# Fitting a nanobody to a Corynebacterium regulator

The target is a bacterial sensory transduction regulator from Corynebacterium, possibly a single domain of it. The binding site spans strands and loops that mix hydrophobic and charged side chains.

Target sequence: MGLATITAQRLRDVAYALGGNISHDEAVTRIWFDTVVIECQYFEEQQVLDIHGIWRPLIRGPIQNEVIAAVHDYNRNYLEPDLIFEFEETHALIVGGRCALACASGLSDVQLADFMSQSIDFIRSAIAALEEEFPELIVMEER

Starting nanobody: QVQLQESGGGLVQAGGSLRLSCAASGNSFGLDVMGWYRQAPGKEREFVAAIYDDGDTFYADSVKGRFTISRDNAKNTVYLQMNSLKPEDTAVYYCASYYGRYWGQGTQVTVSS

The two are predicted to dock like this:
Amino acid sequence: MGLATITAQRLRDVAYALGGNISHDEAVTRIWFDTVVIECQYFEEQQVLDIHGIWRPLIRGPIQNEVIAAVHDYNRNYLEPDLIFEFEETHALIVGGRCALACASGLSDVQLADFMSQSIDFIRSAIAALEEEFPELIVMEER
Amino acid sequence: QVQLQESGGGLVQAGGSLRLSCAASGNSFGLDVMGWYRQAPGKEREFVAAIYDDGDTFYADSVKGRFTISRDNAKNTVYLQMNSLKPEDTAVYYCASYYGRYWGQGTQVTVSS
């Protein structure tokens, strides 16, 4: 099978084949885990396939500095994923992980599935490491 | 997936009050933080208020003291009590979850002089 252009539908097809709790809009395919949501999107202008995981905790207060330091420590020791953080309008810290691939020539179905699966594994492993370091941030909703 | 449905909008005179509701369903991860944004004609959407699942709240400066956000976790419903309304509060109000990753269809609020 030859290389084909990445499309939102191909991302959906792979996500559904991987299984789990899947949702999507026109551009973004999401895979929901207990403490991470994985977002898959192809940015046509940049010709980049982006796999981005968002860690569930909304980190508030002085612990933010410790988490930021842990993000930097992880990135120093591991090539994948790239852990990232940002501050929201409420000043909460959001942490995530990103794997990206420049793929102007497209990917085969096997290459796409492998990249998505491996990226999800990298992101979930990095998040698991943060959860081991900061168990106090993991608040499971009791309903 | 998260689904959001707003209600409670309408026409009200300046100084009046309205209460908006947002019925939510879906993945609890996506409902950890919920809030309201608004968009006036020709302007970008702006943040109004947010509430966390533990009840902690945050407000934009322009509405602080006049608007109150609350939630009923048993009903998965978020409310925005809007008091002392001003003409500049006129906008479509959107319920949003998890930093705006999911949006409702919006409800119009019009404040007449």

Numbering runs sequentially along each chain, without an antibody scheme. All structures and binding outcomes here are computed predictions, with no measurements behind them. Each step makes a replacement in the binder and compares the result with the parent, the best design so far.

## Step 1: Y102Q

Q: Binder Y102, in CDR3, rests against target W32. What does glutamine do here?

A: It is predicted to weaken binding greatly, and no reliable pose emerges. A flexible amide probably cannot replace a ring against tryptophan.

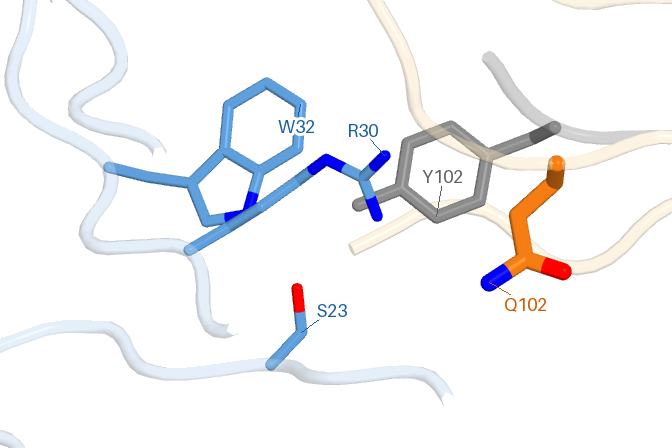
Y102Q overlaid on the parent's pose near target S23, R30 and W32, with the old side chain gray, the new one orange and target residues blue. Here and below, any dashes link polar atoms that lie close in one sampled model; the text follows the consensus of the predictions, so the two can differ.

## Step 2: G30D

Q: Binder G30, in CDR1, only grazes target W32. How does aspartate fare?

A: Predicted affinity decreases. The binder's placement is uncertain, so contacts cannot explain why, though the loop may need glycine's small size or flexibility.

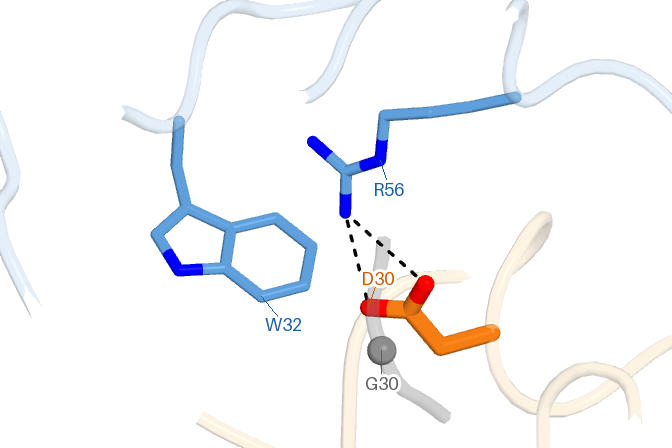
G30D with target W32 and R56.

## Step 3: Y99F

Q: Binder Y99, in CDR3, lies against target L58, E88 and I94. What follows from removing its hydroxyl?

A: Predicted affinity increases sharply, and Y99F is carried forward. F99 keeps target E88 and I94 and trades L58 for T90. Binder Y98 gains contact with target L58 and a hydrogen bond to the R56 backbone. Binder Y37 meets target E89, while binder F58 leaves E89 and H91. The less polar ring may settle differently, making room for Y98.

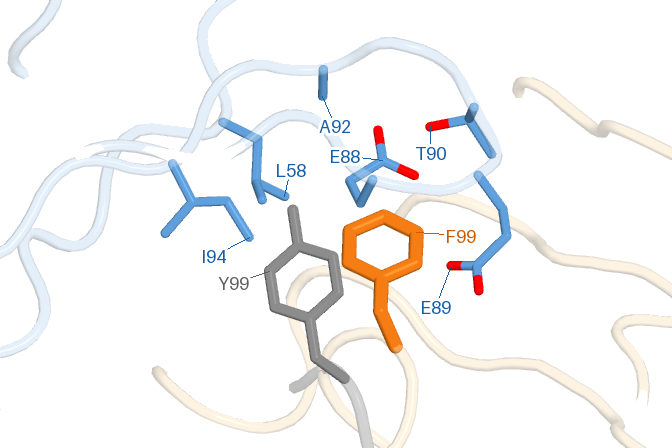
Y99F with target L58, E88, T90 and I94.

## Step 4: Y102F

Q: Binder Y102 now touches target R30 and W32. How does phenylalanine compare?

A: It is predicted to improve binding and joins the parent. F102 keeps both partners, although binder S28 loses a hydrogen bond to target E141 and binder F29 leaves target T35. The ring seems sufficient, but the contacts do not explain the gain.

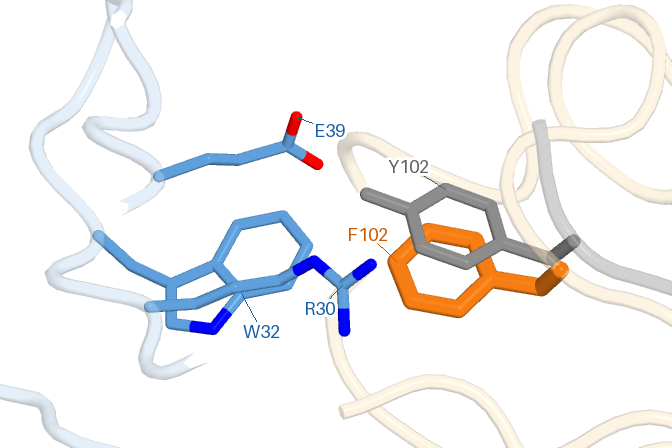
Y102F with target R30, W32 and E39.

## Step 5: D54K

Q: Binder D54, in CDR2, makes only marginal contact with target R60 in this parent. What if its charge is reversed?

A: The variant scores far below the parent and lacks a dependable pose. Lysine probably repels R60, with which the aspartate forms a salt bridge in the starting design.

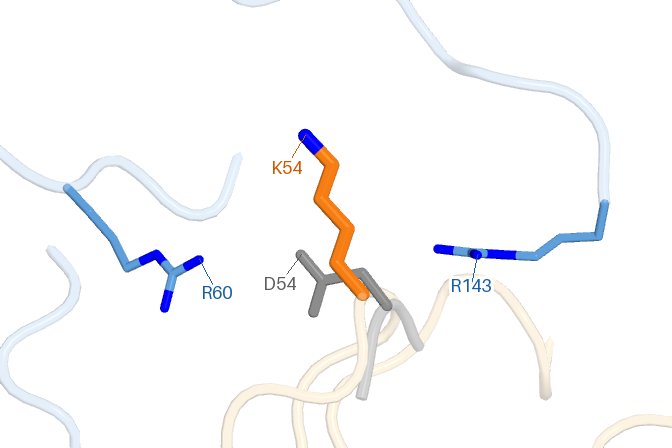
D54K overlaid on the parent's pose, with target R60 and R143.

## Step 6: F99Y

Q: Binder F99 contacts target E88, T90 and I94. What happens when tyrosine returns, now alongside binder F102?

A: The replacement is predicted to impair binding. Y99 leaves target T90, reaches I54 and L58, and hydrogen-bonds to the R56 backbone. Meanwhile binder Y98 loses target L58 and I94. The neighbouring tyrosines may compete for one surface, offsetting the new hydrogen bond.

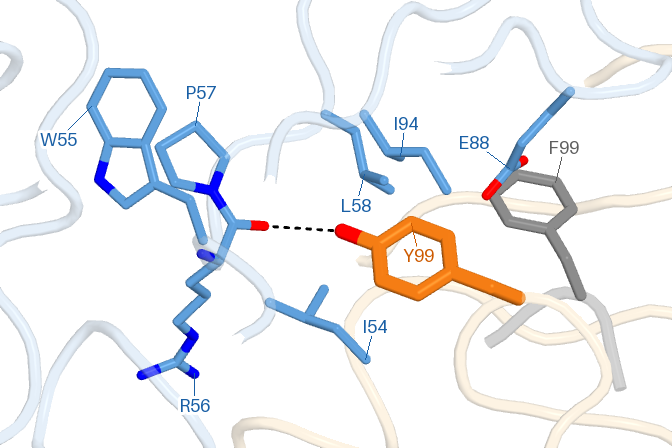
F99Y with target I54, R56, L58, E88 and I94.

## Step 7: F102I

Q: Binder F102 sits against target R30 and W32. What does isoleucine, also hydrophobic, do?

A: Predicted affinity decreases. I102 loses W32 and merely brushes R30. Binder Q1 loses its hydrogen bond to target R30, and binder Y37 parts from target E89. Together with the glutamine result, this suggests that a flat aromatic face matters beyond hydrophobicity alone.

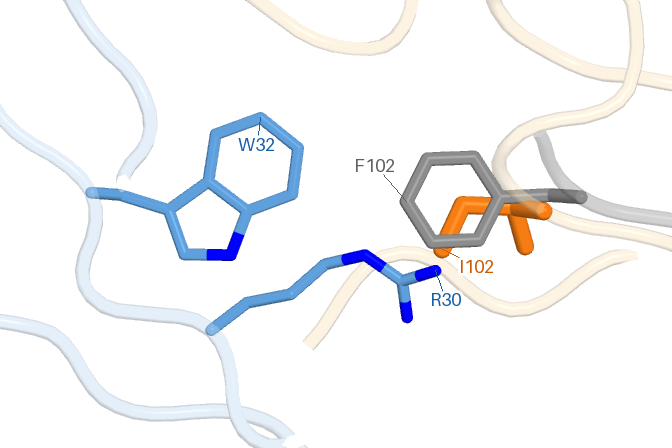
F102I with target R30 and W32.

## Step 8: D53Y

Q: Binder D53, in CDR2, has no consistent partner on the target. What does tyrosine change?

A: It is predicted to strengthen binding, so D53Y is kept. Y53 leans on target E142, while binder F29 loses target V36. The benefit may come from the added packing, from removing a negative charge near target E141 and E142, or from both.

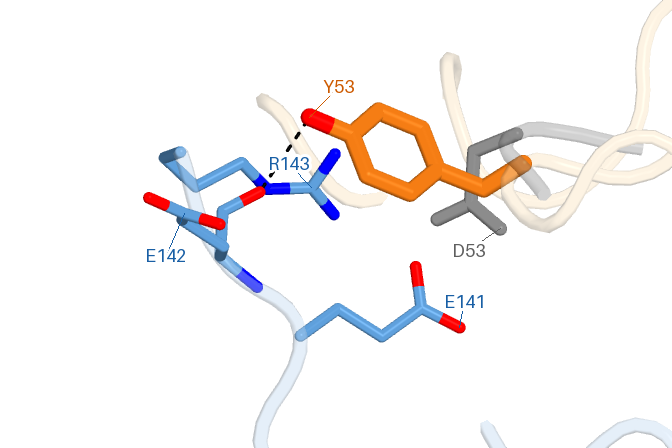
D53Y with target E141, E142 and R143.

## Step 9: Y52N

Q: Binder Y52, in CDR2, touches target L58, R60 and T90 and hydrogen-bonds to T90. How does asparagine fare?

A: It scores far below the parent, with no trustworthy pose. Asparagine can form hydrogen bonds, but probably lacks the reach and surface to span these residues.

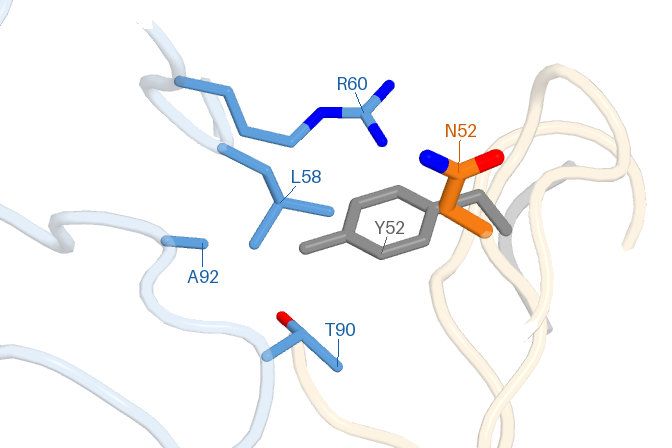
Y52N overlaid on the parent's pose, with target L58, R60 and T90.

## Step 10: F99S

Q: The ring of binder F99 meets target E88, T90 and I94. What happens with a small, polar serine?

A: Predicted affinity decreases steeply. S99 scarcely reaches E88, and the binder moves. Binder Y37 loses target E89, and binder Y98 loses its hydrogen bond to the target R56 backbone. The ring apparently helps hold the surrounding interface in place.

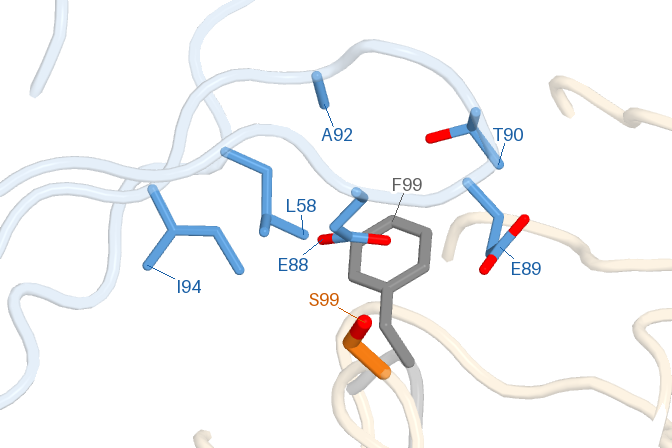
F99S with target E88, E89, T90 and I94.

## Step 11: D54G

Q: In this parent, binder D54 forms a salt bridge with target R60. What if the side chain is removed?

A: Glycine is predicted to impair binding severely, and the pose is unresolved. Since both glycine and lysine do poorly, the negative charge itself likely matters, although glycine may also loosen the loop.

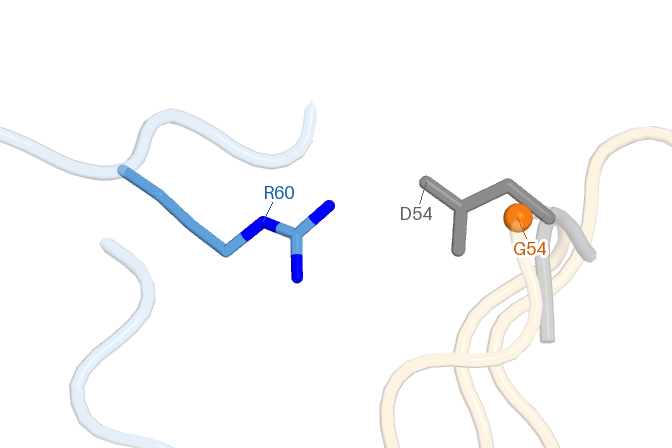
D54G overlaid on the parent's pose, with target R60.

## Step 12: Y98P

Q: Binder Y98, in CDR3, covers target I54, L58 and I94 and hydrogen-bonds to the backbone of W55 and R56. What does proline do?

A: The variant scores far below the parent and cannot be placed reliably. Proline offers neither an aromatic ring nor a hydroxyl, and may also distort CDR3.

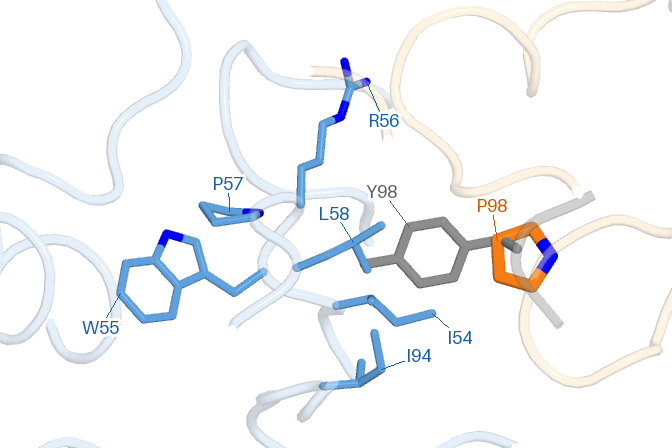
Y98P with target I54, W55, R56, L58 and I94.

## Step 13: F99L

Q: Binder F99 rests on target E88, T90 and I94. How does leucine, nonpolar but branched, compare?

A: It is predicted to weaken binding greatly. L99 keeps target I94 but exchanges E88 and T90 for L58. Binder Y98 loses target L58 and its hydrogen bond to R56, and contacts also rearrange around binder Q1 and F29. Like tyrosine here, leucine may intrude on the surface that Y98 uses.

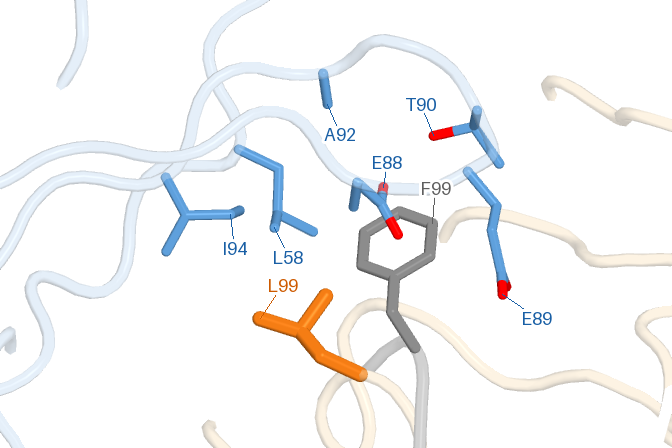
F99L with target L58, E88, T90 and I94.

## Step 14: A50Y

Q: Binder A50, in CDR2, just reaches target T90. What does a much larger side chain bring?

A: Predicted affinity decreases. Y50 makes fuller contact with T90, so the contacts do not account for the loss. Crowding of nearby binder residues is one possibility.

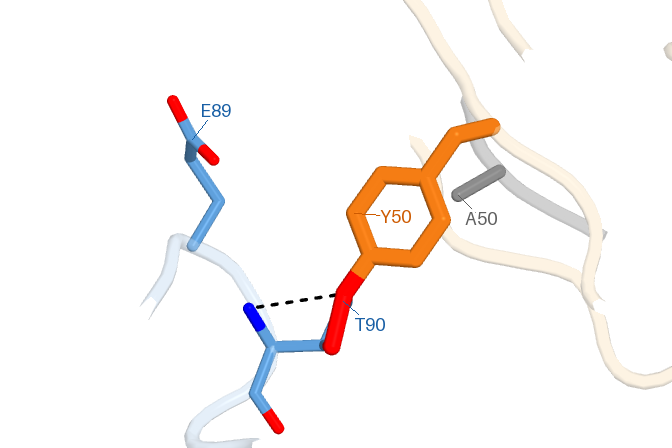
A50Y with target E89 and T90.

## Step 15: Y98F

Q: Binder Y98 lies across target I54, L58 and I94 while hydrogen-bonding to the W55 and R56 backbone. What follows from removing its hydroxyl?

A: The variant scores far below the parent. F98 contacts target V37 and I54 in an altered pose, without those hydrogen bonds. Binder F99 loses target T90, and binder Q1 loses its hydrogen bonds to target S23 and R30. The hydroxyl probably anchors the ring, which would explain why the same replacement has opposite effects at positions 98 and 99.

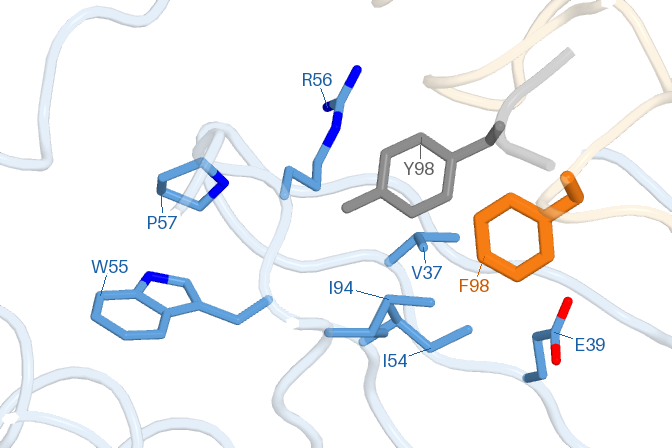
Y98F with target V37, I54, W55, R56 and I94.

## What the target wants

The best design is D53Y+Y99F+Y102F. It scores far above the start, and its interface is predicted with confidence.

Final nanobody: QVQLQESGGGLVQAGGSLRLSCAASGNSFGLDVMGWYRQAPGKEREFVAAIYYDGDTFYADSVKGRFTISRDNAKNTVYLQMNSLKPEDTAVYYCASYFGRFWGQGTQVTVSS

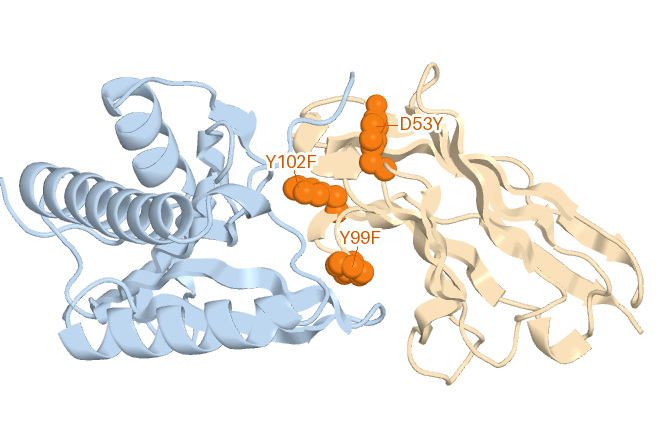
The final complex, with the target pale blue, the binder pale orange and the side chains of D53Y+Y99F+Y102F as orange spheres.

In CDR3, the predictions favor a particular aromatic residue at each key position: tyrosine at 98 to cover target I54, L58 and I94 and bond to the nearby backbone, phenylalanine at 99 against target E88, T90 and I94, and phenylalanine at 102 against target R30 and W32. In CDR2, they favor tyrosine at 52 across target L58, R60 and T90, tyrosine over aspartate at 53 beside target E142, and aspartate at 54 facing target R60.

Modelled salt bridges also join binder D32, D56 and R101 to target R56, R60 and E39, respectively, though no step tests them.

The predictions argue against losing the rings at binder positions 52, 98, 99 and 102, removing the hydroxyl at 98 or adding one at 99, and removing or reversing the charge at 54. They also favor the small binder residues G30 and A50 over aspartate and tyrosine, respectively.